User: The target is RNA polymerase sigma-70 factor from Cytophagales, possibly just one domain: MLPEKAHIQSGMSYQERNEVETQLLMLRKTDETKFIELLFKQYYSPLCRTVNRMVNDTDAAEDLVQDVFMKMWNNRQTLEINFSFKSYLYRSAINAALNHLEKNKKNVALEDSNFIEPTSSEADEQLHYSEVQQRVQEATDALPPACKTIFVLSRHENMSYKEIAEALQISPKTVENQMGKALKHFREYLNVYIKHLFSIIL

The starting binder is a nanobody, numbered sequentially: QVQLVESGGALVQPGGSLRLSCAASGFTSRINSMRWYRQAPGKEREWVAGMMILLEIISYEDSVKGRFTISRDDARNTVYLQMNSLKPEDTAVYYCNVFSGRDYWGQGTQVTVSS

Here is the predicted structure of the unmutated complex.
């Protein structure tokens, strides 16, 4: 069972994670080039995955994440880290993704992205997987933006509720509530789908 | 240039109400989130309430939940904090905060709850 509450502003209550955050604190004071190199090594790929799940455009996701690191470098002398460098980077990347989606509201990329060429195998087993994957994707897409974002951070980026609260600058209770809504939605959606399948097949 | 301007702070009696405003200007893109913090004398600045506009999340610190309400006007340039049932413990300078690559802060507005 995870803690129910965390102080979003409190730098005093970091849950001690790993040696990377400790190394980053040291390098920020002693070697700025190695500091940014370690941040990039640890976080570039996970950030690109997270942003791409939001914008559904690999090139845009890479551009947005590169901009995050460029801005971090440019602001390195005045940067205020309240919780962790991980939380700062995810906050920056999520904000960049949301701003990107806001600018492109009238251009619904999801409709165009469904036409991108398939790349993989032709097995019959993949056809059955594709149907299940399609139902899961439909359930995910039906989530409100907050639920979807929090679900992705928790499920796909393995962030704790405390880390998500720090990144989004909201209470851990709000994170817990949004995650609960997402999980209820999945249970209800898949249960109806499964019952429907059994009634048709059987 | 980027500016955040708080207003609406005043001296009020316990049980009273105030509405704070935070007007943002000089940002080149739409603001995705705005937050209220407060700092009492001799204490550290603490988070009070926040709004993630595009995610449609509103979140409150436990001690103000049910008494304070954060809202936004349709122009999206101003965020409000409606403070009801004010207590002496709510006495503080209230700050608006926006994160856009870094933290931007307003000058603060003084709220004093005393008879």
């Amino acid at each position: 069972m995870l803690p129910e509450k965390a102080h979003i502003q409190s730098g005093m209550s970091y849950q001690e994670r790993n040696e990377v955050e400790t190394q980053l604190l040291m390098l920020r004071k002693t070697d700025e080039t190695k500091f940014i190199e370690l941040l990039f090594k640890q976080y570039y790929s996970p950030l690109c995955r997270t942003v791409n799940r939001m914008v559904n455009d690999t090139d845009a996701a890479e551009d947005l994440v590169q901009d995050v690191f460029m801005k971090m470098w440019n602001n390195r002398q005045t940067l205020e880290i309240n919780f962790s460098f991980k939380s700062y980077l995810y906050r920056s990347a999520i904000n960049a993704a949301l701003n990107h989606l806001e600018k492109n509201k009238k251009n619904v990329a999801l409709e165009d992205s469904n036409f991108i060429e398939p790349t993989s195998s032709e097995a019959d087993e993949q056809l059955h997987y594709s149907e299940v994957q399609q139902r899961v994707q439909e359930a995910t897409d039906a989530l409100p933006p907050a639920c979807k974002t929090i679900f992705v951070l928790s499920r796909h980026e393995n962030m704790s509720y405390k880390e998500i609260a720090e990144a989004l600058q909201i209470s851990p209770k709000t994170v817990e509530n949004q995650m609960g809504k997402a999980l209820k939605h999945f249970r209800e959606y898949l249960n109806v789908y499964i019952k429907h399948l059994f009634s048709i097949i059987l | 240039q980027v500016q955040l301007v708080e207003s609406g702070g005043a001296l009020v009696q316990p049980g009273g109400s105030l509405r704070l405003s935070c007007a943002a200007s000089g940002f080149t893109s739409r603001i995705n989130s705005m937050r209220w913090y407060r700092q009492a004398p001799g204490k550290e600045r603490e988070w009070v309430a926040g709004m993630m506009i595009l995610l449609e999340i509103i979140s409150y610190e436990d001690s103000v939940k049910g008494r304070f309400t954060i809202s936004r006007d349709d122009a999206r340039n101003t965020v409000y904090l409606q403070m009801n049932s004010l207590k002496p413990e709510d006495t503080a300078v209230y700050y608006c905060n926006v994160f856009s690559g870094r933290d931007y802060w307003g000058q603060g507005t003084q709220v004093t709850v005393s008879s």

Where does it sit?

Expert: It spans the target's helical residues around R91, L98 and T174 and the loops bearing A146, Q169 and I170. The structures here are modeled, so every binding effect is a prediction too.

User: In CDR1, R30 forms a salt bridge with target E102. Would R30I disrupt binding?

Expert: No, it is predicted to enhance binding. I30 packs against target N99, and binder N32 and F99 reach target N95, though contacts with Y88 go. Nonpolar packing may be worth more here than the salt bridge. This variant becomes the incumbent, the best so far.

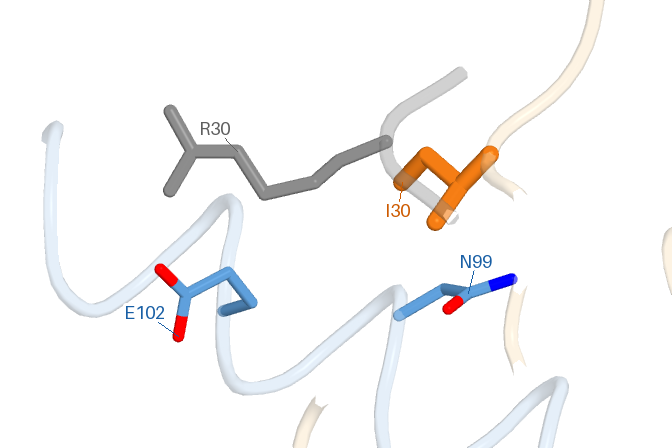
R30I beside target N99 and E102, with the old side chain gray, the new orange and target residues blue. Only one of the repeated predictions is pictured each time, with dashes for its possible hydrogen bonds; the text counts only contacts that most of the models share.

User: CDR2's M52 touches target L168 and I170, and CDR3's F99 touches R91, S92 and N95. What would you expect from M52N with F99Y?

Expert: Probably no change in affinity, so the incumbent stays. N52 hydrogen-bonds to target L168's backbone. Target Q169 gains binder Y99 and S33 as partners but loses Y37 and W47, so the changes may cancel.

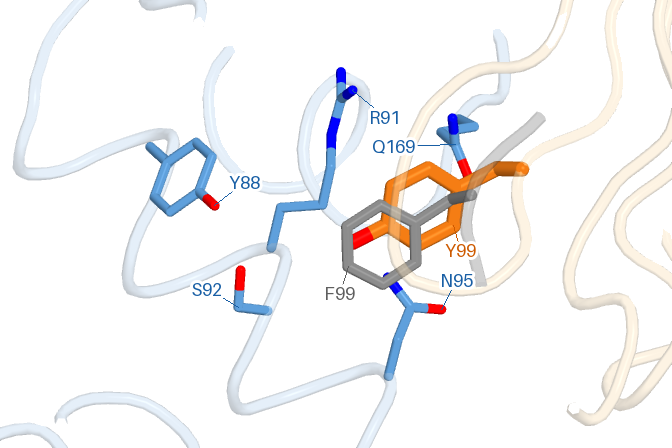
F99Y among target R91, S92, N95 and Q169.

User: I30 rests on target N99. Would an I30D variant beat the incumbent?

Expert: Probably not; it would fall short. D30 still touches N99, but a carboxylate is costly to shield from water and may suit this spot less than a hydrocarbon.

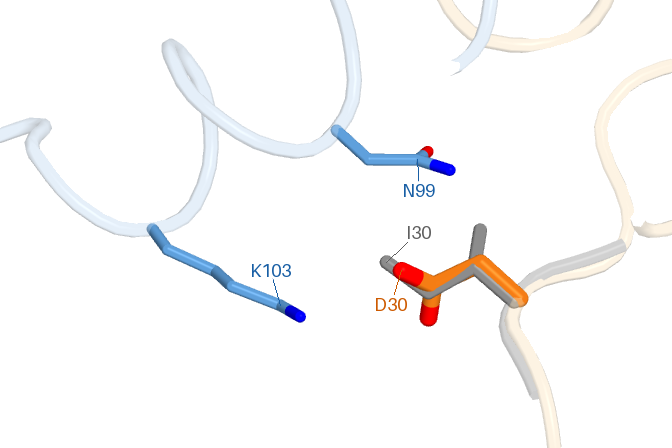
I30D near target N99 and K103.

User: CDR2's I57 lies against target A146 and I170. Does I57F bind more tightly or more loosely?

Expert: Far more loosely, by prediction. F57 keeps A146 and reaches T174 and Q178, but both it and binder W47 lose I170. The ring may be too bulky.

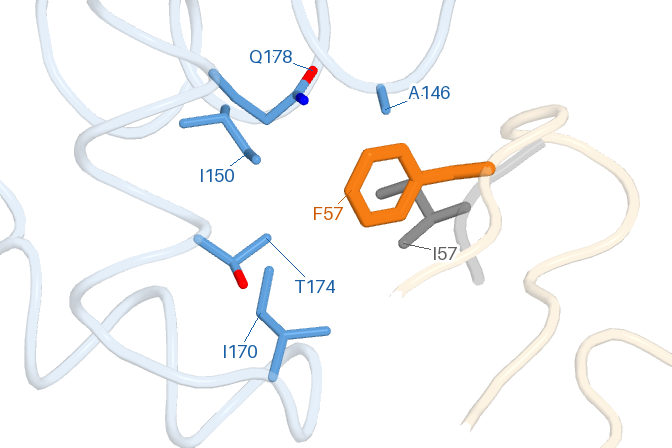
I57F among target A146, I170, T174 and Q178.

User: Back to M52, on target L168 and I170. Would M52L disrupt binding?

Expert: No, modeled binding improves, making this the incumbent. L52 touches only I170, so extra contact is not the explanation. Leucine, being less flexible, may lose less freedom on binding.

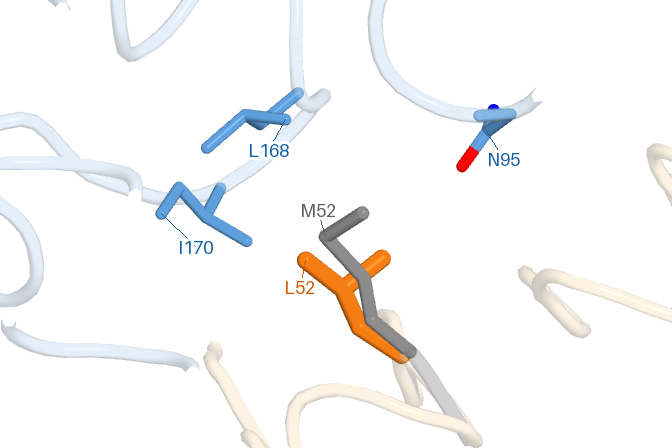
M52L beside target L168 and I170.

User: I30 touches target N99, while CDR2's S59 packs against I170 and T174 and hydrogen-bonds to S171 and T174. What should I30A with S59T do?

Expert: Probably weaken binding. A30 only grazes N99. T59 keeps the hydrogen bonds but loses its packing on T174, and binder W47 loses Q169 and I170. Either swap could be responsible.

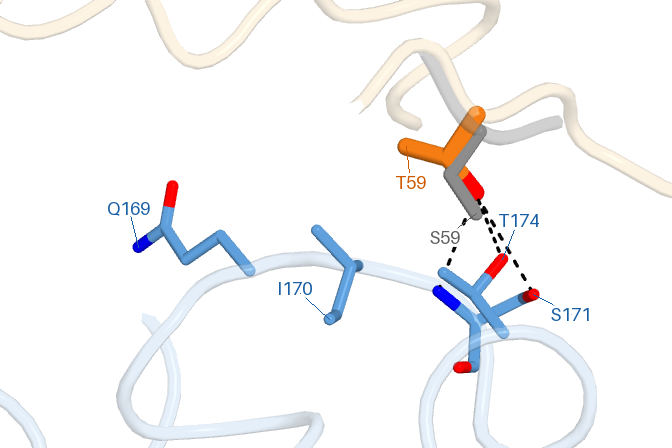
S59T beside target I170, S171 and T174.

User: Would I57Q, replacing the isoleucine on target A146 and I170, beat the incumbent?

Expert: Probably not; it would fall behind. Q57 touches A146 and T174 and hydrogen-bonds to Q178 but, like phenylalanine, leaves I170. A compact, nonpolar side chain seems to fit better.

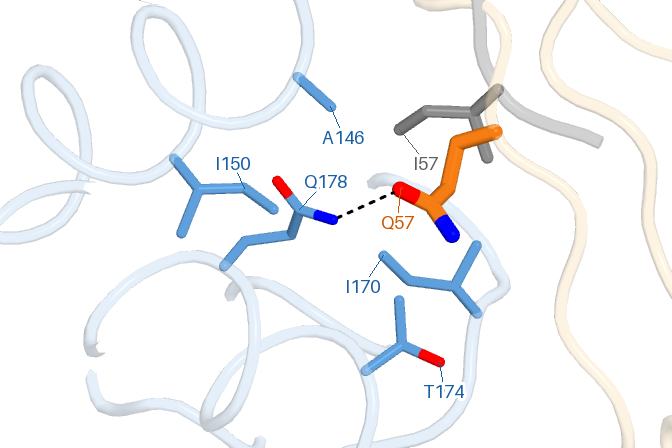
I57Q near target A146, I170, T174 and Q178.

User: CDR3's R102 touches target N75 and hydrogen-bonds to T78. Is R102Y tighter or looser?

Expert: Neither; it is expected to bind about as well, so arginine stays. Y102 keeps both partners and adds L79 and backbone hydrogen bonds. The contacts don't explain why this brings no gain.

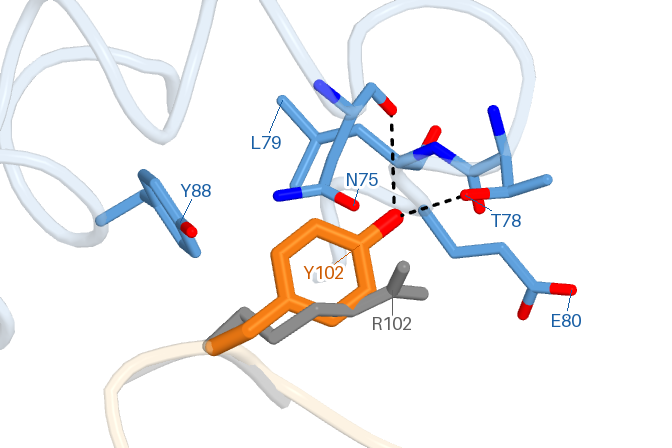
R102Y beside target N75, T78 and L79.

User: CDR1's N32 touches target N95 and hydrogen-bonds to N99, and I57 sits on A146 and I170. Would N32L with I57L disrupt binding?

Expert: Yes, severely, in the prediction, which finds no reliable placement for the nanobody. Leucine cannot make N32's side-chain hydrogen bond and branches differently from isoleucine, but the two effects can't be separated.

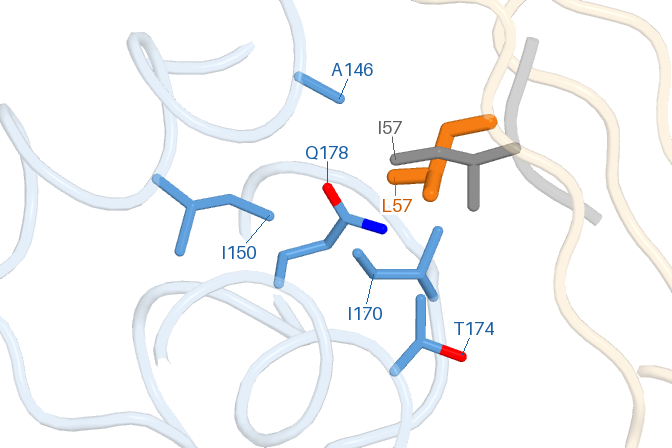
I57L near target A146, I150 and I170.

User: L52 packs against target I170. What would you expect from L52N alone?

Expert: Probably much weaker binding. N52 again trades I170 for L168's backbone, and binder Y37 and W47 again lose Q169. That suggests nonpolar packing matters here. The earlier asparagine variant held level, but it carried F99Y and faced the weaker methionine design.

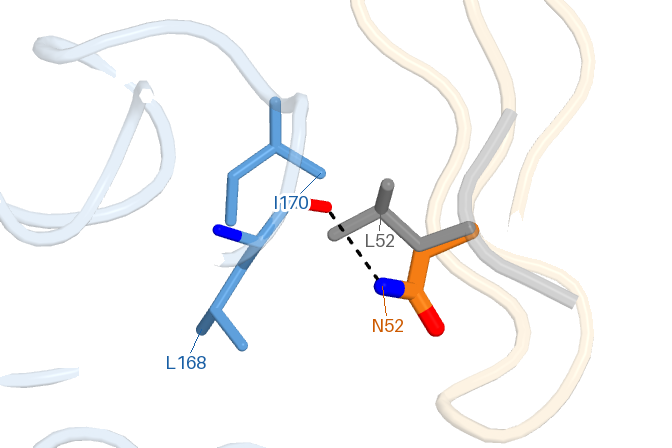
L52N beside target L168 and I170.

User: S59 hydrogen-bonds to target S171 and T174. Would S59A beat the incumbent?

Expert: Probably not; it would fall far short. The nanobody adopts a different pose, with A59 against target K195 and F198. Only a hydroxyl is removed, so its hydrogen bonds likely anchor the original pose.

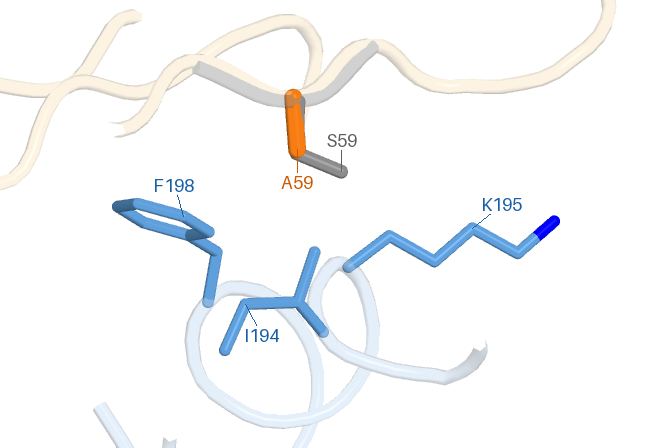
S59A near target I194, K195 and F198, with the old binder laid onto the variant's pose.

User: Take that same serine, plus F99 on target R91, S92 and N95. Is S59I with F99Q tighter or looser?

Expert: Much looser, as computed, with no convincing pose. Losing the hydroxyl could suffice, judging by S59A, though removing the aromatic ring may contribute.

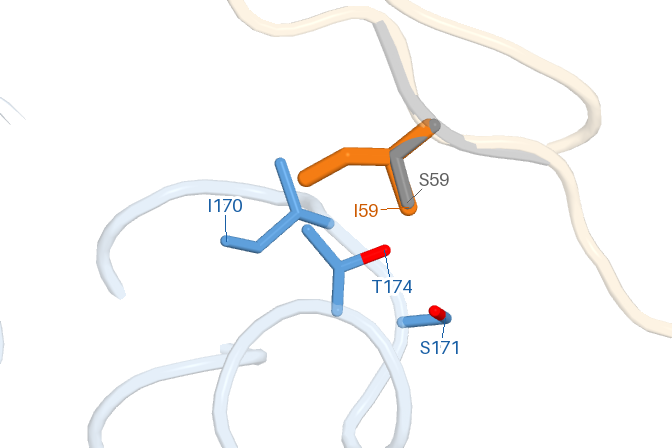
S59I beside target I170, S171 and T174, with the variant laid onto the incumbent's pose.

User: CDR2's L54 touches target L98 and E102. Would L54V disrupt binding?

Expert: Yes, predicted binding weakens, although binder N32 gains a hydrogen bond to N95. V54 keeps L98 but appears too short to reach E102.

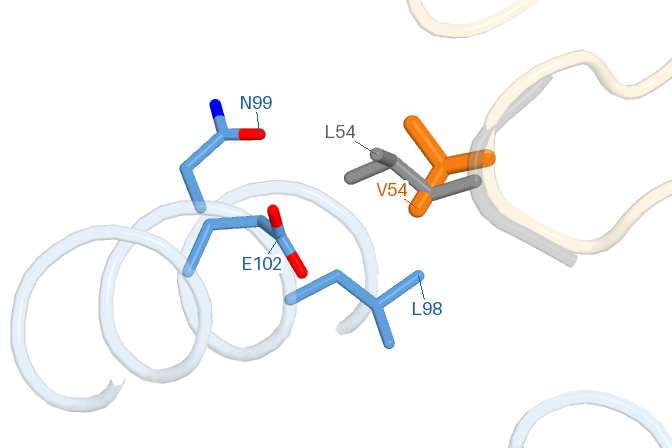
L54V near target L98 and E102.

User: CDR1's R35 touches target Q169 and lies near R91, another positive charge. CDR2's L55 touches L98, P145, A146 and T149. What should R35S with L55Q do?

Expert: Probably strengthen binding, so the pair joins the incumbent. S35 only brushes Q169, which now hydrogen-bonds to binder S33 and N97. Q55 keeps all of leucine's partners except T149. Relief of charge repulsion is plausible, but neither swap is tested alone.

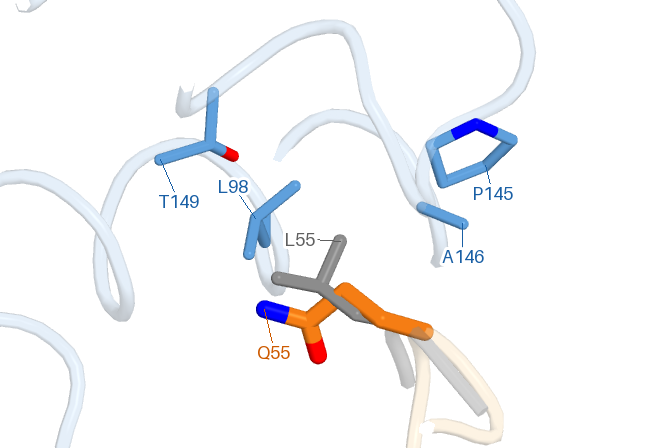
L55Q among target L98, P145, A146 and T149.

User: CDR3's N97 hydrogen-bonds to target Q169. Would N97D beat the incumbent?

Expert: Probably not; they'd be even, so asparagine stays. D97 makes no lasting contact and binder S33 also loses Q169, while F99 gains Y88. Those hydrogen bonds may be dispensable, or the new packing may offset them.

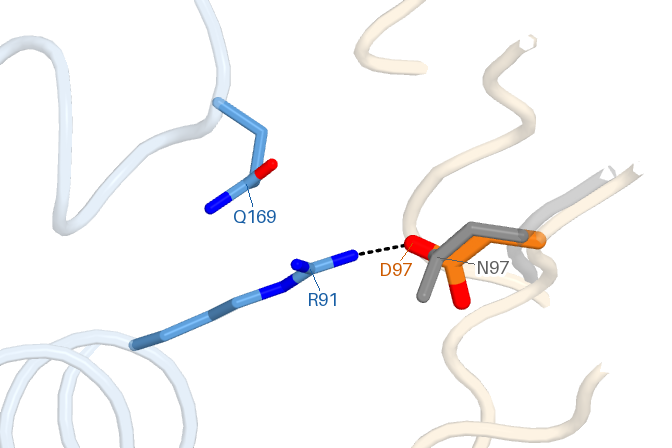
N97D near target R91 and Q169.

User: Which design comes out best, and what does this target want?

Expert: The one carrying R30I, R35S, M52L and L55Q, predicted to bind far better than the start, with a confidently modeled interface: QVQLVESGGALVQPGGSLRLSCAASGFTSIINSMSWYRQAPGKEREWVAGMLILQEIISYEDSVKGRFTISRDDARNTVYLQMNSLKPEDTAVYYCNVFSGRDYWGQGTQVTVSS

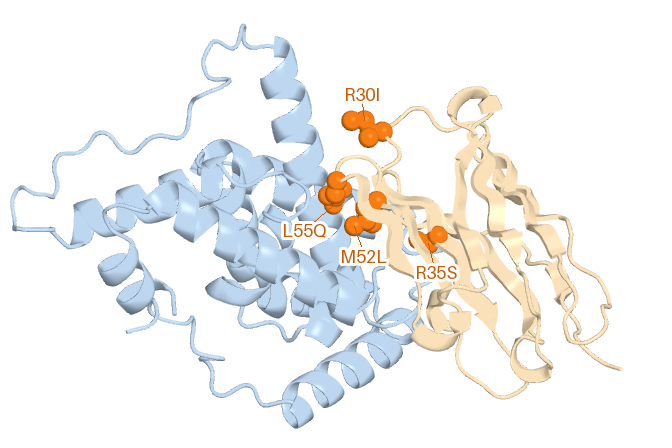
The final complex, target pale blue and binder pale orange, with changed side chains as orange spheres.

The predictions favor a small hydroxyl side chain at binder position 59, bonded to target S171 and T174. They also favor aliphatic packing: binder I30 on target N99, L52 on I170, L54 on L98 and E102, and I57 on A146. Binder Y37 and W47 hold target Q169, while N32 and F99 meet the helix around N95, though their individual worth is unproven. Serine at 35 and glutamine at 55 are favored as a pair.

They argue against losing the hydroxyl at 59, charge at 30, shortening 54, and a ring or amide at 57. New hydrogen bonds do not appear to repay lost packing on target I170.